The target was the cyclic nucleotide-binding domain-containing protein from Sphingobacterium.

Target sequence: MRKTKEEIMDIIFKDIYSNWKTDIPELAYAFEEVQFIKGEQLTNNWGDLYFLTEGMMGKYDKTCPVRYALPGEPLLIPNSRHNFQFRAASDTKAYVMSRQALHAMNQSNSKFFEFYTYLIDKQQQHIDYRQQLLCIANFDKYEFVLKKYPYIRTHIKHKELALFMGVSVEYLRQLYRNSF

Starting minibinder sequence: MEEVEREIESIKRRALRILRRLARSSDDDDDDDDDDSDVADRVVELFYEFEEEMDIVVLRYLRRLRRQ

Computed backbone of the complex, before any changes:
Amino acid sequence: MRKTKEEIMDIIFKDIYSNWKTDIPELAYAFEEVQFIKGEQLTNNWGDLYFLTEGMMGKYDKTCPVRYALPGEPLLIPNSRHNFQFRAASDTKAYVMSRQALHAMNQSNSKFFEFYTYLIDKQQQHIDYRQQLLCIANFDKYEFVLKKYPYIRTHIKHKELALFMGVSVEYLRQLYRNSF
Amino acid sequence: MEEVEREIESIKRRALRILRRLARSSDDDDDDDDDDSDVADRVVELFYEFEEEMDIVVLRYLRRLRRQ
Repeated sequence: MRKTKEEIMDIIFKDIYSNWKTDIPELAYAFEEVQFIKGEQLTNNWGDLYFLTEGMMGKYDKTCPVRYALPGEPLLIPNSRHNFQFRAASDTKAYVMSRQALHAMNQSNSKFFEFYTYLIDKQQQHIDYRQQLLCIANFDKYEFVLKKYPYIRTHIKHKELALFMGVSVEYLRQLYRNSF
Repeated sequence: MEEVEREIESIKRRALRILRRLARSSDDDDDDDDDDSDVADRVVELFYEFEEEMDIVVLRYLRRLRRQ
């Protein structure tokens, strides 16, 4: 059975802004559906806000993965000069809110600031995860990654995963052999 | 490591504080200030500045860690 746009939006926002339908009902109409095939790059980085519904999107500094976004997670495209590249790590479906829609929402509803506090908290969580991953012992890193990204090995190559974990490819291969 | 965590928390607290101040404008039912587009731009620009600032701090730390 296919879910409605409103039902999908409710799934995305229920954990942090459960009252969104009462407070900001127009959120359901501020997003458009988009799709990406694996390997596809976003070519227009004008401050759009993405919420993934399927798949995985990566944020890269050249070839180095900075972070990944999963279904239910926001991904904000900077609207100023940046060196980051955004690429689908798998076939991906998402909702996008344009910069113009963000402005319109903020003008029309005084409670929209609650949405921004949610987004700031989510961004903090992603950065905290990345920081923790790089600071824990190398031996523990693979398990730490798999807890959040259980299917990551099917989406990205060993070299990319090693870069994300901050270990050598050879070390990562040793972890694979020793884990089973 | 502790310094990076404190810097990240400081950036978050500052961003939320500014955001709440913008939300408390004296006429919060009237989004049509002198220039509603300017107010909306300021809120959105704060959000983008927060995102960029956080990423730069974390990337700087990651680069130092990988070179050790």

All structures and binding effects described here were computed, not measured.

## Round 1

The binder's second helix received four substitutions: A to F at position 40, F to A at 47, V to L at 58 and R to L at 66. Predicted affinity rose sharply, and this became the working design.

The starting binder could not be placed reliably on the target. Now F40 nestled among target H103, N106, F112, F113 and Y116, while A47 met target I120 and hydrogen-bonded through its backbone to Q124. Farther along, L58 lay against target I127, R130 and Q131, and L66 against G166 and V167. Together they probably formed a well-fitting nonpolar stripe, though none was tested alone.

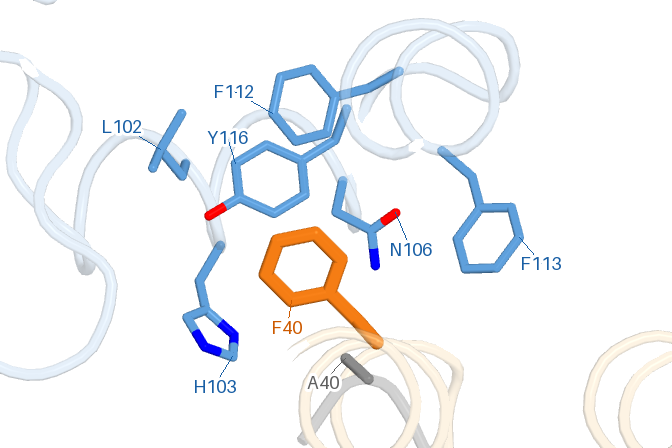
A to F at position 40 near target H103, F112, F113 and Y116, with the old binder overlaid on the new pose (old side chain gray, new orange, target residues blue). Throughout, dashed lines are the polar contacts of just the one model drawn; the text follows the consensus of the predictions, so the two can differ.

## Round 2

This round changed E to H at position 5, E to R at 51, I to V at 56 and L to I at 66. The predicted effect was negative.

Binder E51 had formed a salt bridge with target K59 and a hydrogen bond with Q123. Arginine lost both and brought its positive charge close to target R67, a plausible penalty. I66 traded target V167 for L163, H5 hydrogen-bonded to target Q131, and V56 settled against target F84.

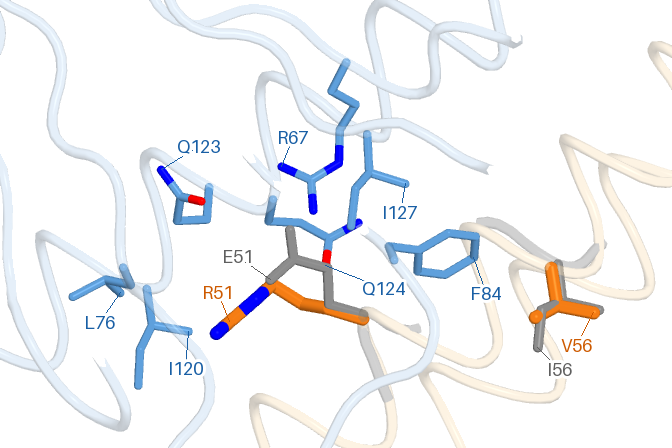
E to R at position 51 and I to V at 56, with target R67, F84, Q123 and I127.

## Round 3

Changing I to M at position 8, E to Y at 52, R to E at 63 and L to I at 65 was predicted to be neutral, so the working design stayed.

Y52 kept the contacts with target H82 and F84 but lost the hydrogen bond to the N83 backbone. E63 gave up a salt bridge with target D61. M8 moved from target I127 to Q131, and I65 from L134 to G166. The lost polar bonds were apparently dispensable or compensated.

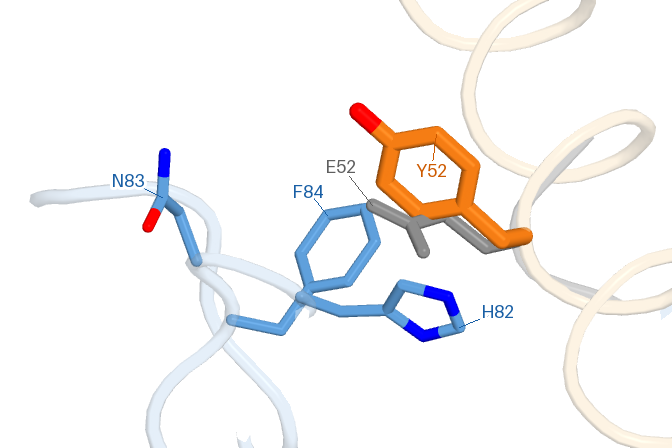
E to Y at position 52, beside target H82, N83 and F84.

## Round 4

With D to Y at position 41, E to Q at 51 and M to V at 54, the binder was less likely to bind, by the model.

Q51 hydrogen-bonded to target Q123, Q124 and the I120 backbone, but being uncharged it could not keep the salt bridge to K59. Binder E52 took over that pairing, perhaps an imperfect replacement. Y41 still bonded to target H103 and V54 still touched I127, although binder F40 slipped away from target F112.

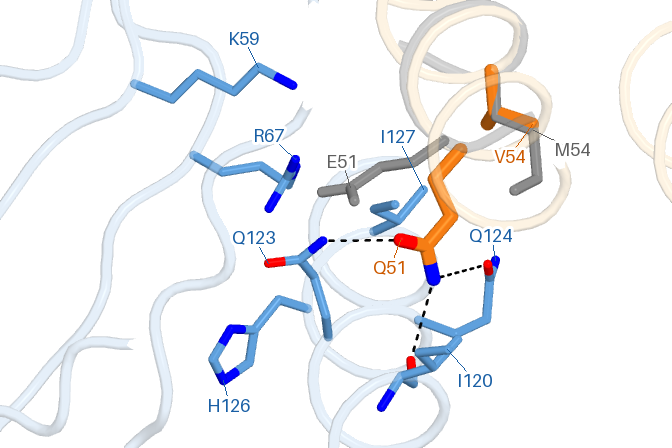
E to Q at position 51 and M to V at 54, with target K59, Q123, Q124 and I127.

## Round 5

The substitutions were A to L at position 23, D to V at 41 and L to Q at 62. Predicted affinity held level, and none was kept.

Binder L62 had simply rested on target L134. Glutamine retained that contact, reached target C64, and hydrogen-bonded to R130 and the backbones of P65 and L163. Meanwhile V41 lost the hydrogen bond to target H103, so gains and losses may have cancelled. Position 23 made no lasting contact with either side chain.

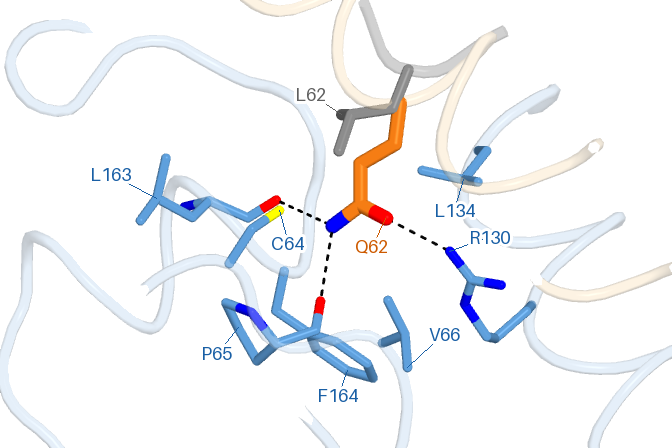
L to Q at position 62, among target C64, P65, R130, L134 and L163.

## Round 6

Four substitutions came together: F to M at position 40, V to I at 44, E to K at 51 and R to A at 63. They were predicted to be strongly deleterious.

The model could no longer place the binder with confidence. The aromatic ring beside target F112, F113 and Y116 was gone, as were the charged partners of target K59 and D61, and the valine against Y116 had grown. Several anchors may have failed at once.

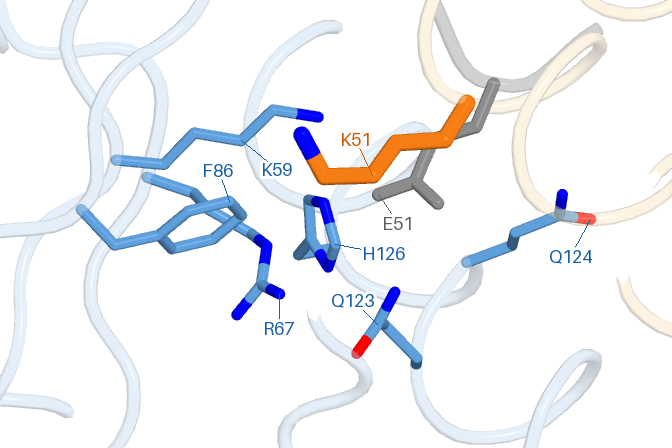
E to K at position 51 near target K59, R67 and Q123, with the variant overlaid on the working design's pose.

## Round 7

This variant carried K to R at position 12, S to V at 26 and L to Q at 62. The predicted effect was neutral, leaving the working design unchanged.

R12 preserved the salt bridge to target D128, and position 26 stayed out of the interface. Q62 made the same bonds as in round 5, but binder E5 and I8 lost touch with target Q131 and I127, respectively. Added hydrogen bonds did not by themselves ensure a predicted gain.

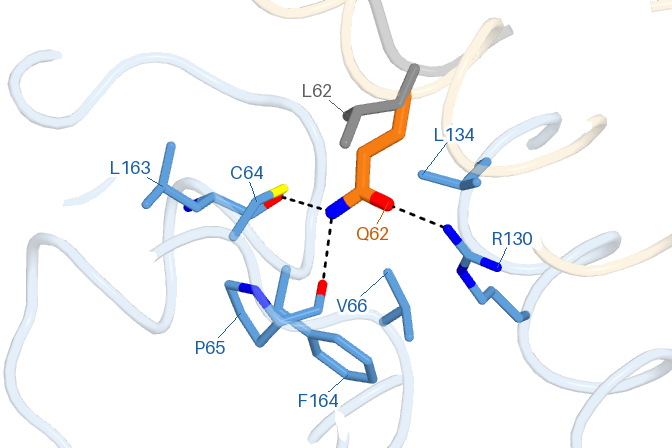
L to Q at position 62, with target P65, R130, L134 and L163.

## Round 8

Predicted affinity was next computed for V to L at position 43, E to Q at 52, L to Y at 58 and L to H at 66. It fell.

L43 extended from target F113 to Y116, T117 and I120, and Y58 added a hydrogen bond to the target I127 backbone. However, the binder shifted, and its F40 left target H103. Q52 lost target H82 and N83, while H66 stayed beside G166 and V167. The bulkier side chains may have displaced the helix.

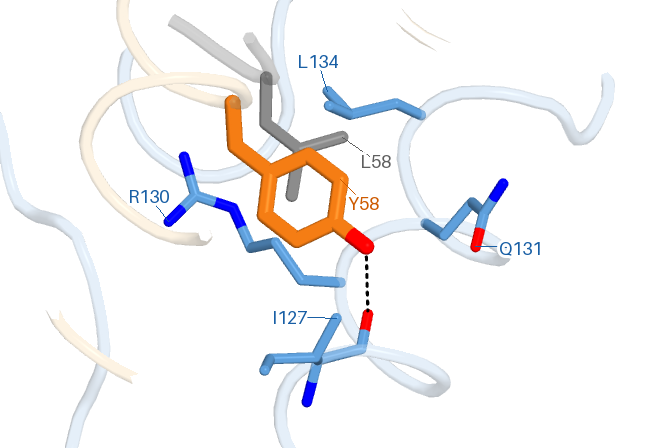
L to Y at position 58, against target I127, R130, Q131 and L134.

## Round 9

The round combined D to E at position 41, E to H at 51, E to V at 52 and L to Y at 59. The predicted effect was strongly negative.

H51 hydrogen-bonded to target Q123 and Q124 but made no salt bridge with K59. V52 could not bond to the target N83 backbone, and Y59 exchanged leucine's contacts with target V66 and F84 for C64. E41 kept its bond to target H103, so the damage probably arose at the other positions.

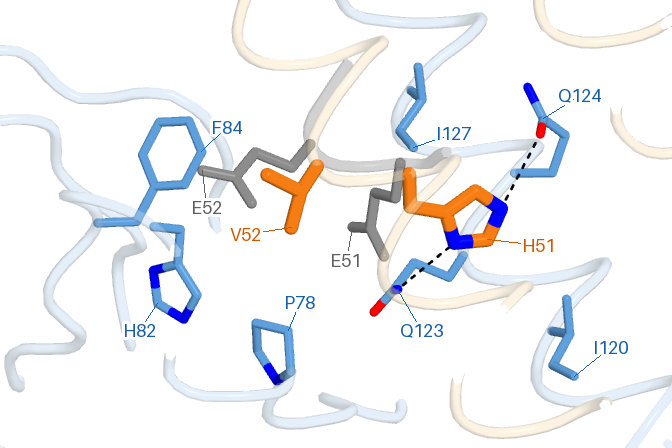
E to H at position 51 and E to V at 52, with target H82, F84, Q123 and Q124.

## Round 10

After I to E at position 8, E to T at 49, M to W at 54 and L to V at 62, the binder was far less likely to bind, by the model.

No reliable placement emerged. Binder I8 and M54 had both covered target I127, and a charge and a large ring may have suited that nonpolar spot poorly. Valine also shortened the side chain facing target L134. Binder E49 had made no lasting contact.

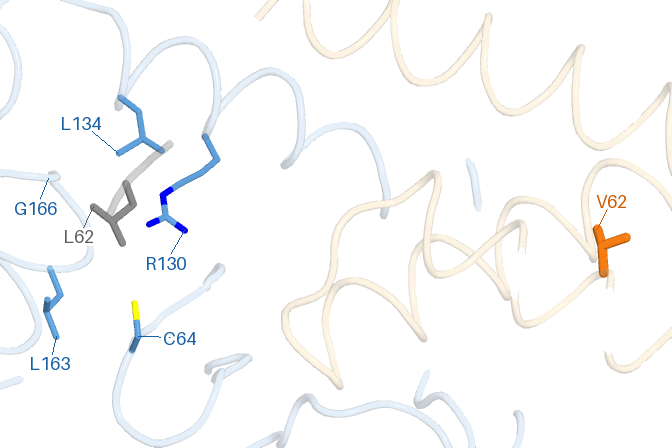
L to V at position 62 near target C64, R130 and L134, with the variant overlaid on the working design's pose.

## Round 11

Changing M to I at position 1, K to R at 12, S to M at 37 and V to L at 44 was predicted to be deleterious.

L44 touched target L76 instead of Y116, and neighboring binder V43 lost target F113, suggesting a disturbed fit at the aromatic patch. M37 lost serine's faint contacts with target H103, N106 and Q107. I1 still met target C135, and R12 kept the D128 salt bridge while adding a bond to Q124.

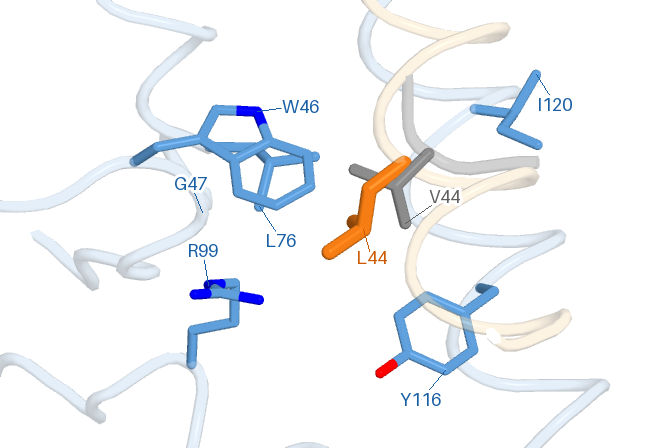
V to L at position 44, with target W46, L76, Y116 and I120.

## Round 12

The substitutions were A to L at position 23, Y to D at 48 and L to Q at 62. Predicted affinity rose, and all three entered the working design.

Binder Y48 had lain along target L76, I77 and P78, bonding to the I77 backbone. The smaller aspartate kept P78 and hydrogen-bonded to both the side chain and backbone of target N79. Q62 again linked target P65, L163 and R130, and binder D55 gained a salt bridge to R130. L23 made no steady contact.

L23 and Q62 had also appeared in round 5, where the predicted effect was neutral. The difference pointed to adding D48, retaining D41, or both.

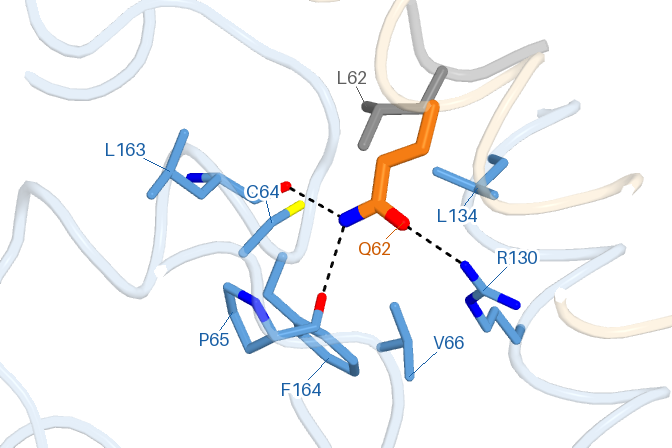
L to Q at position 62, surrounded by target C64, P65, R130, L134 and L163.

## Round 13

For E to Q at position 7, S to V at 26, I to R at 56 and Y to M at 61, the predicted effect was negative.

Binder I56 had rested on target F84, which arginine only grazed, so lost nonpolar contact may have contributed. M61 kept target L134 and added C135, while positions 7 and 26 stayed clear of the target. Elsewhere, binder D41 lost its bond to target H103.

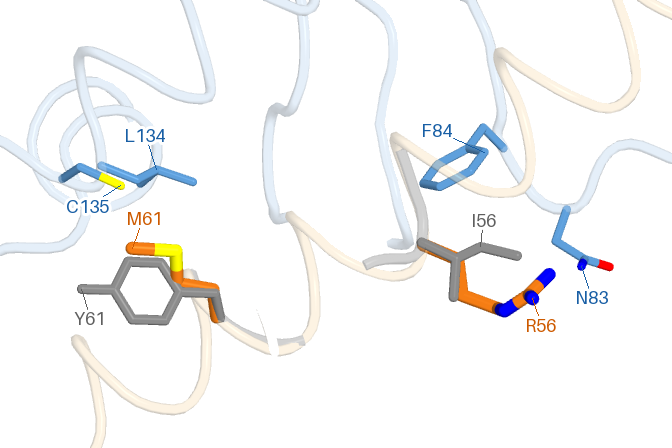
Y to M at position 61 and I to R at 56, with target F84, L134 and C135.

## Round 14

This variant had I to V at position 8, F to I at 40, L to M at 59 and Q to Y at 62. Predicted affinity fell.

I40 failed to reach target F112 and F113. Y62 kept the bond to the target L163 backbone but lost those to P65 and R130. M59 traded target D61 for C64, and V8 only brushed I127 and Q131. The binder shifted and its D55 parted from target R130, consistent with a looser grip at both ends of the second helix.

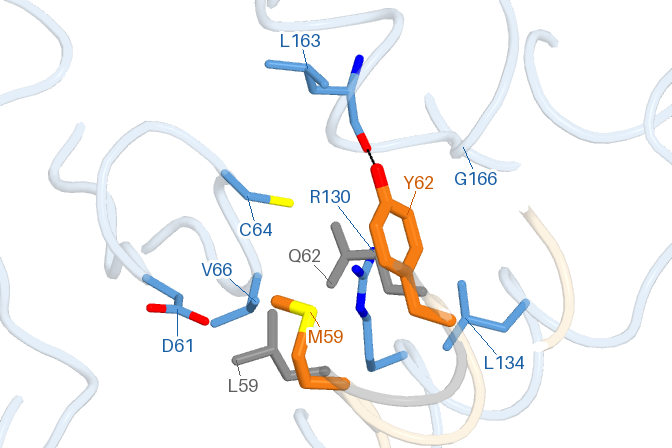
Q to Y at position 62 and L to M at 59, with target D61, C64, R130 and L163.

## Round 15

Replacing M with S at position 54, L with Y at 58 and L with M at 66 made binding much less likely, by the model.

S54 still touched target I127, though serine offered little nonpolar surface. Y58 left target Q131 for V66 and bonded to the F164 backbone, while M66 lost target L163. Binder E52 also lost target H82 and the N83 backbone. As in round 8, tyrosine at 58 may have been too bulky, despite its added hydrogen bond.

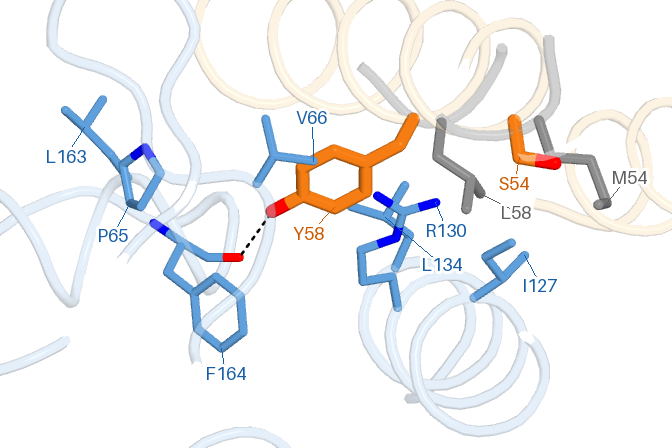
L to Y at position 58 and M to S at 54, with target V66, I127, R130 and F164.

## Round 16

Together, E to I at position 5, E to R at 52, L to R at 59 and L to I at 66 were predicted to be deleterious.

R59 gained a salt bridge with target D61 but left F84. R52 abandoned target H82, N83 and F84, and binder I56 lost F84 too. I66 retained only target G166, and I5 scarcely reached Q131. The new charge pair seemingly could not make up for the lost packing.

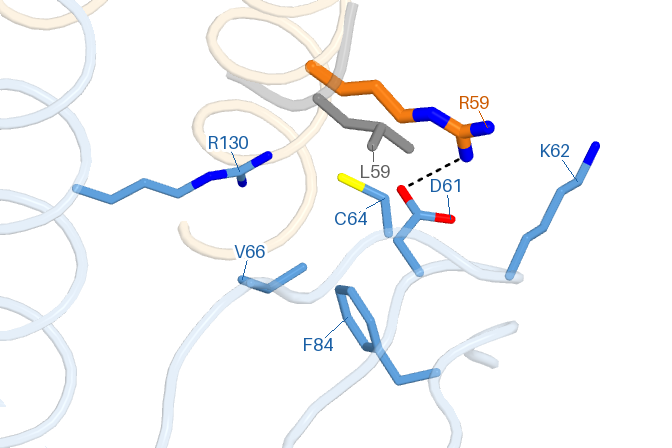
L to R at position 59, with target D61, V66 and F84.

## Round 17

The binder received V to E at position 44, E to S at 51, D to M at 55 and L to E at 59. Predicted affinity fell steeply.

Binder E51 and D55 had both paired with target K59, and D55 also with R130. Serine and methionine removed these salt bridges, a likely cost. E59 reached target R130 but sat near the like-charged D61. E44 gained a salt bridge with target R99 and a hydrogen bond with H103, evidently too little to compensate.

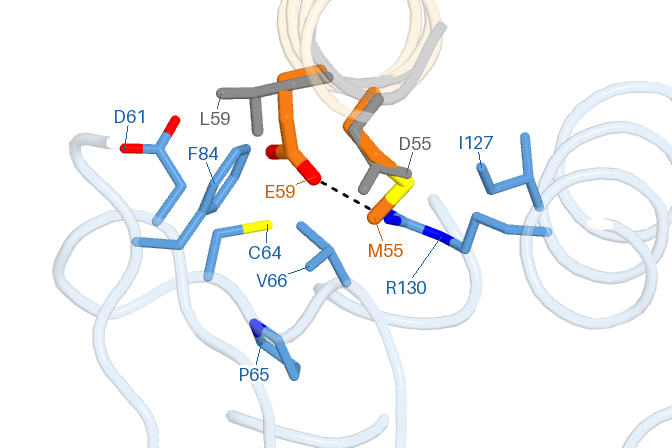
L to E at position 59 and D to M at 55, with target D61, V66, F84 and R130.

## Round 18

The substitutions were I to Q at position 8, F to V at 40, V to M at 44 and A to I at 47. Their predicted effect was strongly negative.

V40 lost target F112, F113 and Y116. The larger M44 and I47 both reached target L76, and the binder moved, breaking the salt bridge between its K12 and target D128. Q8 hydrogen-bonded to target D128 and Q131. Shrinking the anchor while enlarging its neighbors probably unseated the helix.

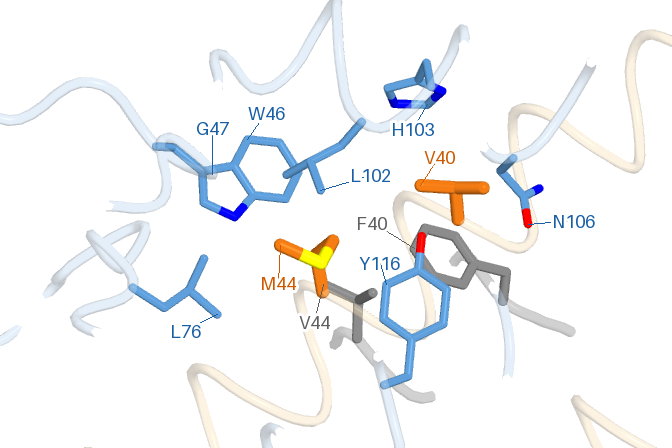
F to V at position 40 and V to M at 44, with target L76, H103, N106 and Y116.

## The resulting design

The best design came from round 12 and also carried the round 1 substitutions. It had a confidently modelled interface and a far higher predicted affinity than the start.

Final sequence: MEEVEREIESIKRRALRILRRLLRSSDDDDDDDDDDSDVFDRVVELADEFEEEMDIVLLRYQRRLLRQ

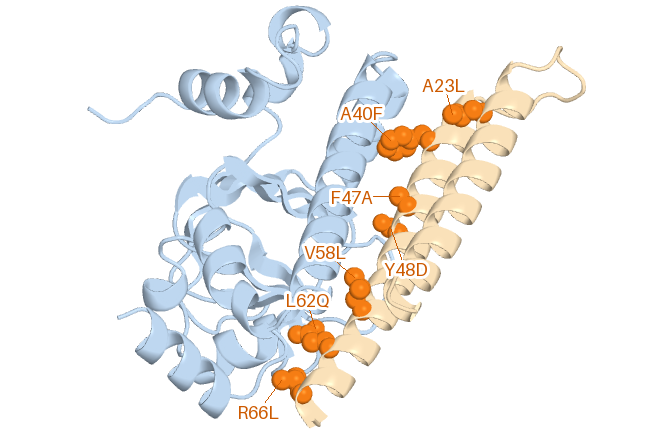
The final complex, with the target pale blue, the binder pale orange and side chains that differ from the start as orange spheres.

## What the predictions favored

The binder's second helix carried most of the interface. Because substitutions came in groups, preferences at single positions remained inferences.

At one end, the predictions favored phenylalanine at binder position 40, against target F112, F113 and Y116, followed by small side chains such as V44 and A47. In the middle, they favored acidic E51 and D55 facing target K59, with D55 also reaching R130, and D48 bonding to target N79. Nonpolar binder residues suited the nearby surfaces: M54 on target I127, and I56 and L59 on F84. At the far end, leucine was favored at 58, beside target R130, Q131 and L134, and at 66, beside L163, G166 and V167. Binder Q62 bonded to the target backbone between them, although it brought a predicted gain only in the variant with D48.

The predictions argued against replacing the ring at 40, enlarging 44, 47 or 58, putting a charge at 59, and removing or reversing the charge at 51. New hydrogen bonds and salt bridges generally failed to rescue variants that gave up these features.